The binder covered a largely acidic surface on a bacterial acetyltransferase (GNAT) domain-containing protein. This surface took in several strands, a helix bearing both glutamates and hydrophobic side chains, and a loop in which a proline and a cysteine lay between acidic residues.

Target sequence: MMIYRELYLDEINPELFSNFQRRQNVTKCFRKVDGEWLIKDIAFVDDWAEQEYEELNEYLKNTITTNGLVVGAFVDGKLKGFASIEATLFGKHNQYMDLSNIHVSQDLRGKGIGKELFQRAKAYAKKHGAQKLYISAHSAIESQAFYRAMGCVEAEEYSKEHVEKEPCDCQLECRL

Starting minibinder, 68 residues: DEVERLIRRLARRYVEYMSPYASVPKEGYSRQFLYALIHLADEHGDIEVSEEEKRAILSQARRSAFSR

Predicted structure:
């Protein structure tokens, strides 16, 4: 049984992720070279260890305590997807809200969970005054295909904070 | 320490090839970033990186960007 709902602060703990598999088999990534987006053969497995989950717990608690949204997708009571949206508007015209996380457990991909989470993130951002979502997105071709299917395009105004934090990410936006 | 200096040297040389606002990360390195540096070093060849050094570089992956 699939349930989508907002998470409470007291649910953000290591056990929340006990059945979650953050593993992405990356084979090719987009890179910007001399002003052009090129696909490069850059292969690796991107997964989370205990430290990454600990850092994630702290980030999601902060999202909630700063009045953002954390939404979870539960399958048979187990978290299999989640998204987080930061409450702060930013950009020259306060047009952006940050989609700070969107992940689907490896064992549940291809079932429309990511699309539903993305749609809920859009609805939240629109309700709270944003004109666009901002996404600092993983450059793997599979990730970029997902965002393109969701209607994302290259951001018109890059966030210096995001670019400095993860220079390999593709900076995207999505109209609400 | 020696590995960190090598990462910084590679970043100063190559990060501008990754995005128009690229800068060296301040709070650790994602696996994606380190693989990109190694890939660029192999393509350009002006900073030689041994296989042992590549393994040491990748061992420095300390955080994810928490982006999809």
């Amino acid at each position: 049984m699939m349930i989508y709902r907002e998470l409470y602060l007291d649910e953000i703990n290591p056990e929340l992720f006990s059945n979650f598999q953050r593993r992405q088999n990356v084979t090719k990534c987009f890179r910007k070279v001399d002003g052009e987006w090129l696909i490069k053969d850059i292969a690796f497995v991107d997964d989370w260890a205990e430290q990454e989950y600990e850092e994630l717990n702290e980030y999601l608690k902060n999202t909630i305590t700063t009045n953002g949204l954390v939404v979870g997708a539960f399958v048979d009571g187990k978290l299999k997807g989640f998204a987080s949206i930061e409450a702060t508007l930013f950009g020259k015209h306060n047009q952006y809200m940050d989609l700070s996380n969107i992940h689907v457990s490896q064992d549940l991909r291809g079932k429309g969970i990511g699309k539903e989470l993305f749609q809920r993130a859009k609805a939240y951002a629109k309700k709270h005054g944003a004109q666009k979502l901002y996404i600092s997105a993983h450059s793997a071709i599979e990730s970029q295909a997902f965002y393109r299917a969701m209607g994302c395009v290259e951001a018109e105004e890059y966030s210096k904070e995001h670019v400095e934090k993860e220079p390999c990410d593709c900076q995207l936006e999505c109209r609400l | 320490d020696e590995v960190e200096r090598l990462i910084r040297r590679l970043a100063r040389r190559y990060v501008e090839y990754m995005s128009p606002y690229a800068s060296v990360p301040k709070e650790g390195y994602s696996r994606q970033f380190l693989y990109a540096l190694i890939h660029l070093a192999d393509e350009h060849g002006d900073i030689e990186v041994s296989e042992e050094e590549k393994r040491a570089i990748l061992s420095q992956a300390r955080r994810s960007a928490f982006s999809r």

No experiments were involved: all structures and effects on binding were computational predictions.

The first design carried P20F, in a binder loop, and its predicted interaction with the target was weaker than the starting design's. Pro20 had rested against the target's Lys32 and Tyr158. The variant could not be placed reliably, so the contacts of Phe20 were unknown. Losing proline's backbone restraint may have mattered. The starting design remained the current lead.

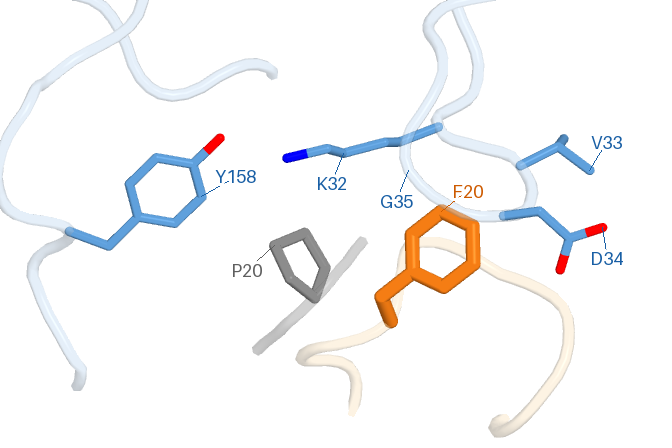
P20F, with the old side chain in gray, the new one in orange, and target Lys32, Val33, Asp34, Gly35 and Tyr158 in blue. Only one of the repeated predictions is pictured each time, with dashes for its possible hydrogen bonds; the text follows the consensus of the predictions, so the two can differ.

According to the model, Q32R+Y35H+R63H likely enhanced binding. In the binder's second helix, Gln32 had hydrogen-bonded to target Ser139 and Asp169, whereas Arg32 lay against His138 and formed salt bridges with Glu166 and Asp169. His35 kept the tyrosine's contact with target Phe44. In the binder's C-terminal loop, Arg63 had only grazed the target, but His63 settled against its Glu52, Glu55, Leu56 and Tyr59, with a backbone hydrogen bond to Glu55.

Charge pairing and closer packing were both plausible contributors, although the whole binder also shifted and no single mutation could be credited. This design became the current lead.

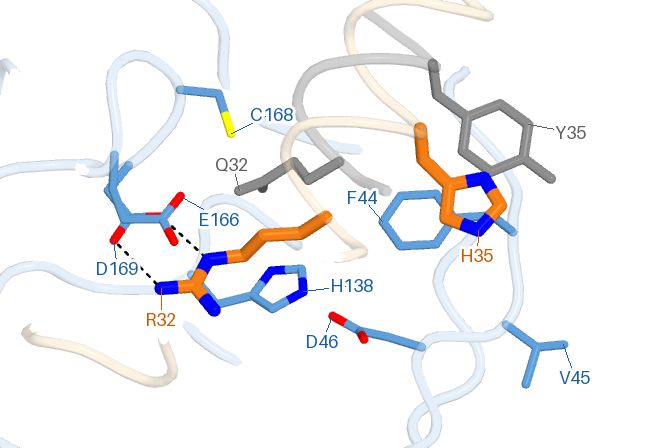
Q32R and Y35H with target Phe44, Val45, Asp46, His138, Glu166, Cys168 and Asp169.

The R31K variant's modelled grip on the target was tighter than before. Binder Arg31, in the second helix, had hydrogen-bonded to the backbone of target Asp47 and paired with Glu52. Lys31 kept the hydrogen bond and moved its salt bridge to Asp47 itself, suggesting that a compact charged tip suited this spot. Elsewhere, binder His39 gained contact with target Lys40. The mutation was carried forward.

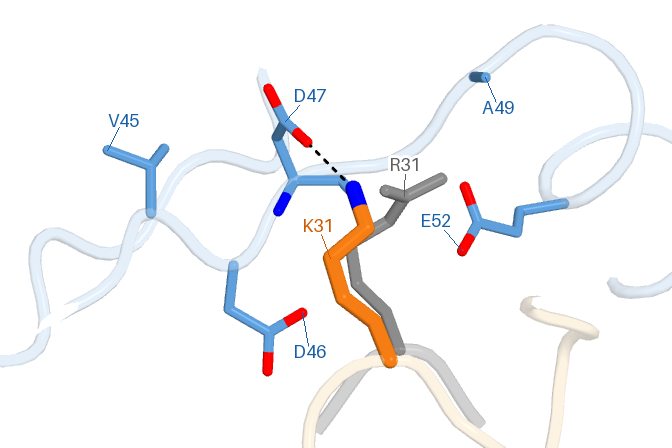
R31K with target Val45, Asp46, Asp47, Ala49 and Glu52.

The S23P variant was expected to lose affinity. Binder Ser23, in the loop between the helices, had only brushed target Glu164 and Pro167. Proline packed against Glu164, but binder Tyr14 lost its hold on target Pro167 and Cys168, and binder Met18 moved onto them. A stiffer backbone may have rearranged the neighboring packing. The current lead was unchanged.

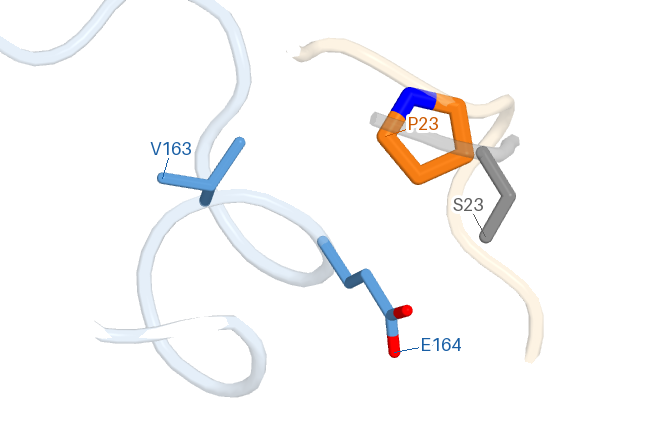
S23P with target Val163 and Glu164.

Relative to the current lead, E2D+Y14S+S23R made the predicted interaction much weaker. In the first helix, binder Tyr14 had hydrogen-bonded to target Arg31 and covered Pro167 and Cys168, and the small serine kept none of this. Position 2 had no lasting target contact with either side chain, while Arg23 leaned on target Glu164. Removing the aromatic ring seemed the likeliest cause, though it was not tested alone. The design was dropped.

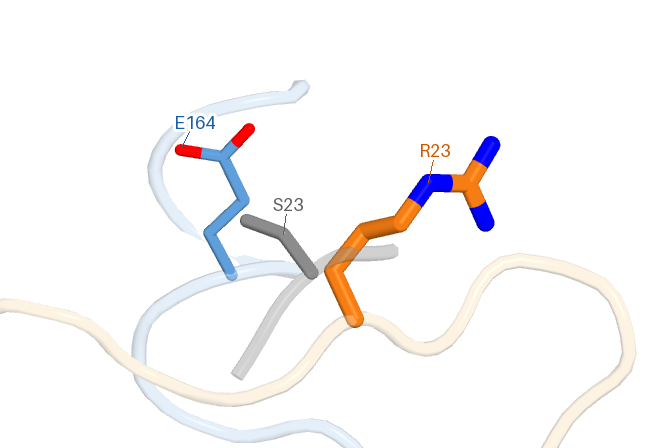
S23R with target Glu164.

The model indicated that A36L+H39Y+A61S likely diminished binding. In the second helix, Leu36 kept alanine's contact with target Cys168 and also reached target Arg31. Tyr39 still lay against target Lys40 and Ile42 but lacked histidine's hydrogen bond to the Asp41 backbone. Ser61, in the C-terminal loop, only skimmed target Glu52. The missing hydrogen bond may have mattered, as may binder Tyr14 again losing target Pro167 and Cys168. None of these mutations was kept.

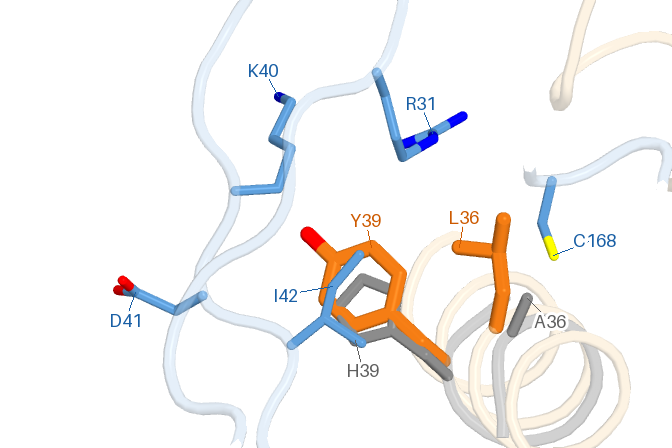
H39Y and A36L with target Arg31, Lys40, Asp41, Ile42 and Cys168.

With K31R+H63R+A65S, the computed grip was looser than before. Binder Arg31 returned to its salt bridge with target Glu52. Arg63 held on to target Glu55 but gave up histidine's packing against Trp48, Glu52 and Leu56, and Ser65 lost alanine's contact with target Tyr59. The result agreed with the earlier preference for Lys31, and thinner packing along the target helix probably added to the cost. The current lead stood.

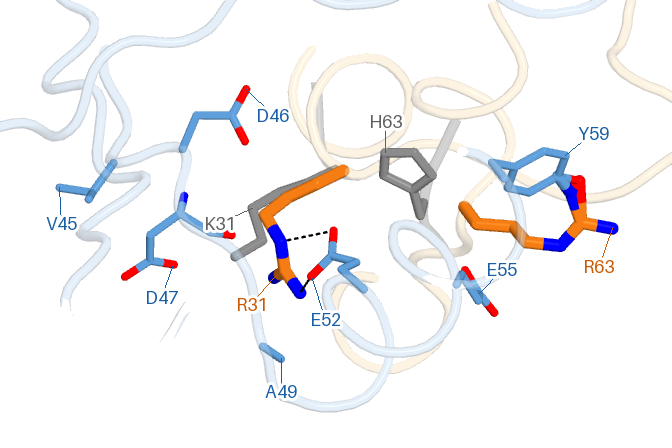
H63R and K31R with target Val45, Asp46, Asp47, Ala49, Glu52, Glu55 and Tyr59.

The M18F+R32Y+A65R variant was predicted to lose a great deal of affinity. In the current lead, binder Met18 touched target Arg31 and Val33, Arg32 paired with target Glu166 and Asp169, and Ala65 sat against target Tyr59. No trustworthy arrangement emerged for the variant, so any explanation was tentative. Tyrosine could not supply arginine's charge, and a long cation may have fitted poorly where alanine had been. The design was set aside.

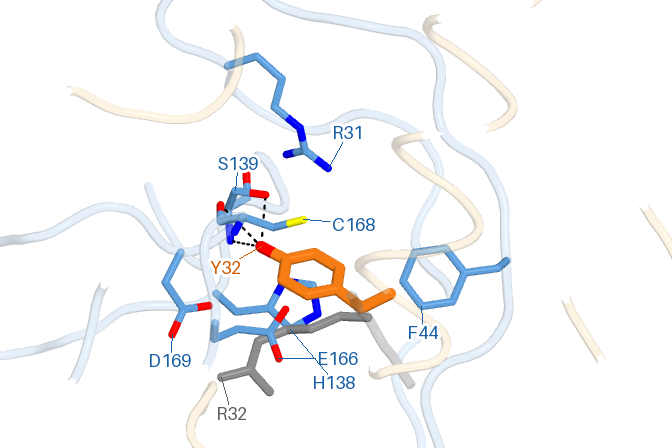
R32Y with target Arg31, Phe44, His138, Ser139, Glu166, Cys168 and Asp169.

S23G+R32Q+H63R weakened the modelled interaction relative to the current lead. Gly23 made no stable contact, and Arg63 scarcely reached target Glu55. Gln32 hydrogen-bonded to target Ser139, Glu166 and Asp169, but the salt bridges were gone. Neutral hydrogen bonds may have been a poor substitute for charge beside this acidic loop, although that effect could not be separated from the other changes. These mutations were discarded.

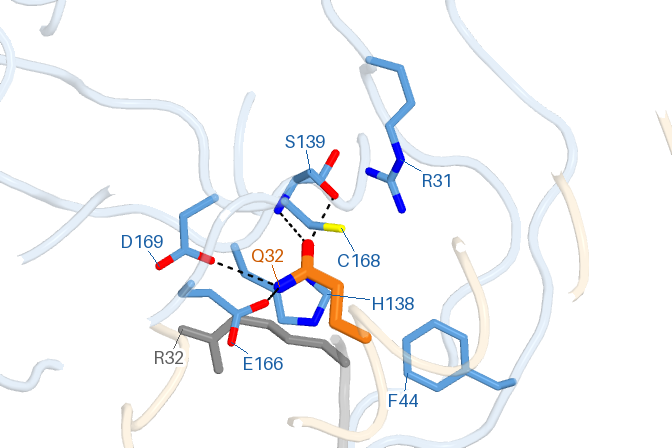
R32Q with target Arg31, Phe44, His138, Ser139, Glu166, Cys168 and Asp169.

By the model's account, Y17R likely enhanced binding. Neither tyrosine nor arginine at this first-helix position touched the target steadily, and the binder's C-terminal loop lost polar contacts, including the salt bridge from Arg62 to target Glu55. The contacts therefore did not explain the gain, though longer-range attraction to an acidic surface was one possibility. Arg17 joined the current lead.

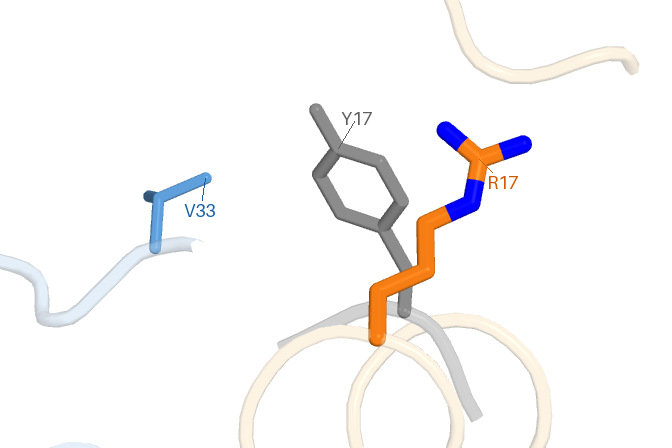
Y17R with target Val33.

The Y14M+M18R+F33Y variant's predicted grip was far looser than before. Met14 retained target Cys168 but lost Pro167 and the hydrogen bond to target Arg31. Arg18 gave up methionine's packing against target Arg31 and Val33. In the second helix, Phe33 had covered target Pro167 and Cys168, whereas Tyr33 reached only Pro167. The binder shifted, and new salt bridges elsewhere apparently failed to offset the eroded packing. The design was not retained.

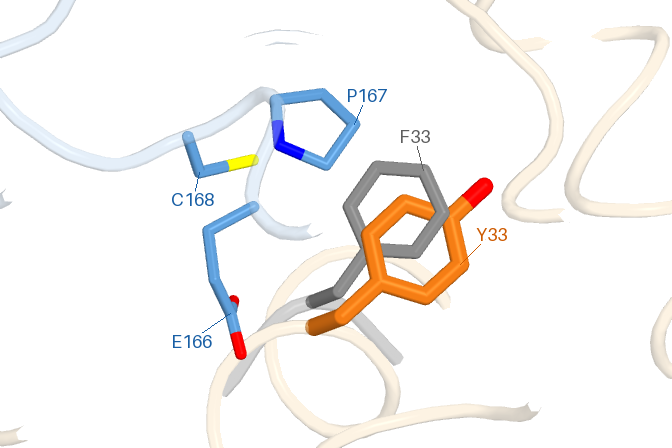
F33Y with target Glu166, Pro167 and Cys168.

The H44Y variant was expected to lose affinity sharply. Neither side chain at this second-helix position made a lasting target contact, so there was no direct explanation. Binder Tyr14 did come away from target Pro167 and Cys168, which hinted at an indirect effect of the larger ring. His44 stayed.

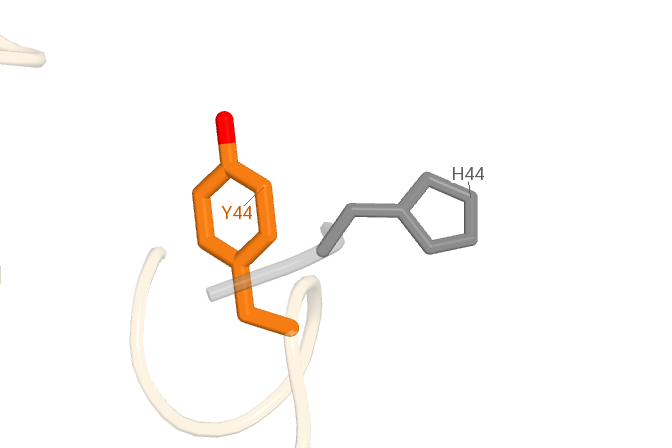
H44Y, with no target residue close enough to be drawn.

Compared with the current lead, R62M made the computed interaction much weaker. Arg62, in the C-terminal loop, no longer had a steady partner on the target, and methionine found none either. Binder Met18 again replaced Tyr14 against target Pro167 and Cys168. Removing a positive charge near an acidic surface may have hurt, but the local contacts left the size of the loss unexplained. Arg62 was kept.

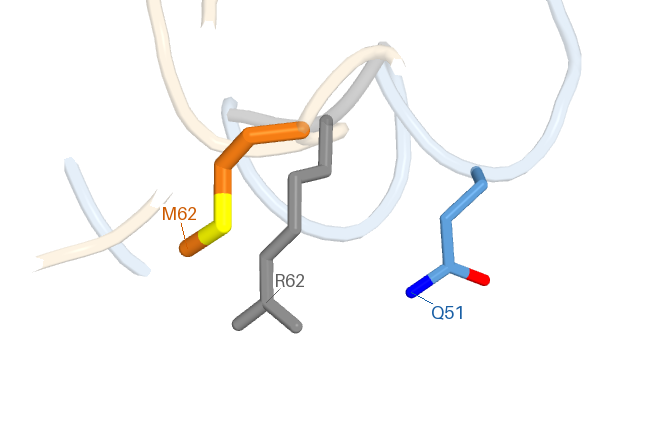
R62M with target Gln51.

The model suggested that P20L likely diminished binding. Binder Pro20 now rested on target Val163, and leucine exchanged that contact for Pro167. Since phenylalanine had also fared worse here, the loop seemed to benefit more from proline's compact, restrained shape than from a larger hydrophobic group. Proline remained in the current lead.

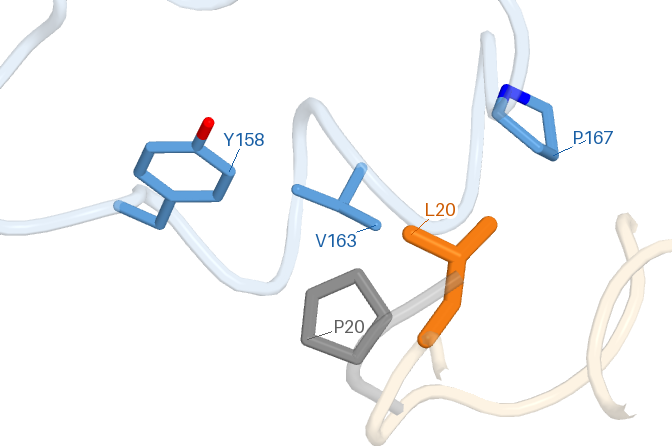
P20L with target Tyr158, Val163 and Pro167.

With M18S+S23T+S67A, the modelled grip was tighter than before. Ser18 replaced methionine's packing with a hydrogen bond to target Arg31. Nearby, binder Tyr14 gained packing and a backbone hydrogen bond with that same arginine, and binder Arg17 reached target Val33. Thr23 lost the hydrogen bond that serine had by then made to target Glu164. Near the C-terminus, where Ser67 had made only glancing contacts, the Ala67 backbone hydrogen-bonded to target His103.

A smaller residue at position 18 may have let the first helix settle closer, but the individual contributions were not isolated. All three mutations were carried forward.

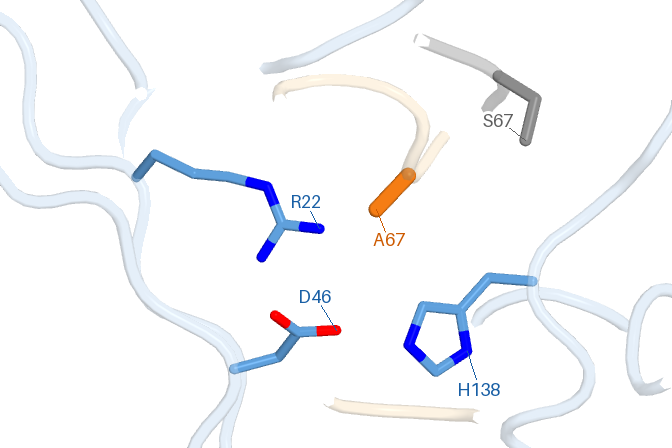
S67A with target Arg22, Asp46 and His138, the old binder laid onto the new pose.

The T23P+L40D+A67S variant was predicted to lose much affinity. Pro23 packed against target Glu164, Ser67 lost the bond to target His103, and second-helix position 40 had no steady target contact as either leucine or aspartate. Binder Tyr14 lost target Pro167 and its backbone bond to target Arg31. Proline may have distorted the loop, and aspartate may have destabilized the helix. The current lead was retained.

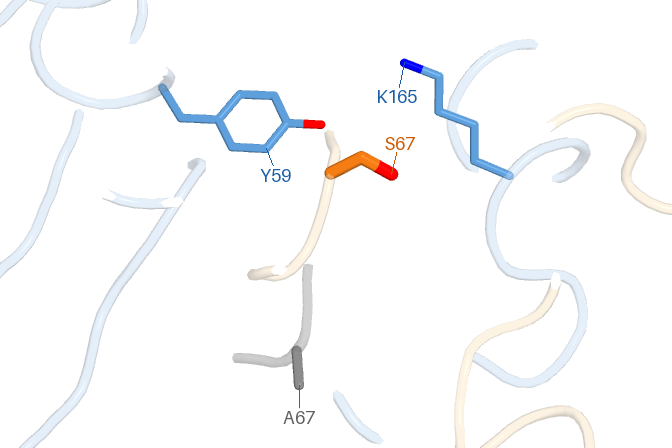
A67S with target Tyr59 and Lys165, the old binder laid onto the new pose.

T23P alone made the predicted interaction far weaker than the current lead's. Threonine had brushed target Glu164 and Pro167, and proline merely grazed Pro167. The larger change was at binder Tyr14, which lost its packing against target Arg31 and Pro167 and its backbone bond to that arginine. As with S23P, the damage seemed to travel through the binder's backbone, and it needed no help from L40D or A67S. Thr23 stayed.

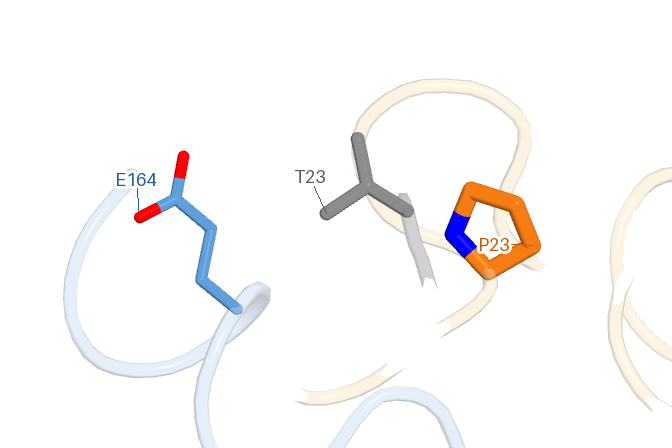
T23P with target Glu164.

H44Y, tried again on the newer lead, likely diminished binding greatly, according to the model. His44 had no stable target contact, and Tyr44 only just reached target Lys40. Binder Tyr14 again lost target Pro167 and Cys168, along with its backbone bond to target Arg31. The recurrence supported an indirect effect on how the binder sat, and the mutation was dropped.

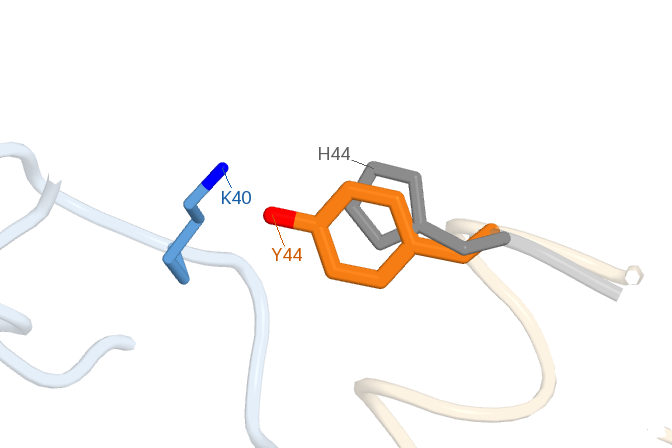
H44Y with target Lys40.

The best design overall was the one produced by M18S+S23T+S67A. In full it carried Y17R+M18S+S23T+R31K+Q32R+Y35H+R63H+S67A, and it was predicted to bind far better than the starting design, with a confidently modelled interface.

Final sequence: DEVERLIRRLARRYVERSSPYATVPKEGYSKRFLHALIHLADEHGDIEVSEEEKRAILSQARHSAFAR

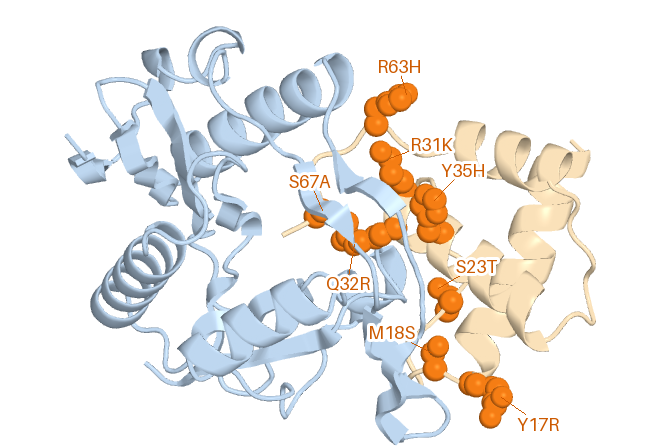
The whole final complex, with the target in pale blue, the binder in pale orange, and side chains that differ from the start as orange spheres.

Taken together, the predictions favored a binder that covered the target's Pro167 and Cys168 with aromatic rings, supplied by Tyr14 and Phe33, and met its acidic residues with positive charges. In the best design, binder Arg32 paired with target Glu166 and Asp169, Lys31 with Asp47, Arg17 with Asp34, and Arg68 with Asp98. The shape of the cation also counted, since lysine outperformed arginine at binder position 31.

The favored combinations also placed histidines at binder positions 35, 39 and 63, facing target Phe44, the Asp41 backbone and the Glu52 helix, respectively. They had small residues at binder positions 18, 65 and 67, beside target Arg31, Trp48 and His103, although none of these choices was tested alone.

The predictions disfavored proline at binder position 23, bulky replacements for Pro20, tyrosine at 44 and methionine in place of Arg62. Many of the losing designs loosened binder Tyr14 from the target, even when the mutated residue itself made little or no contact.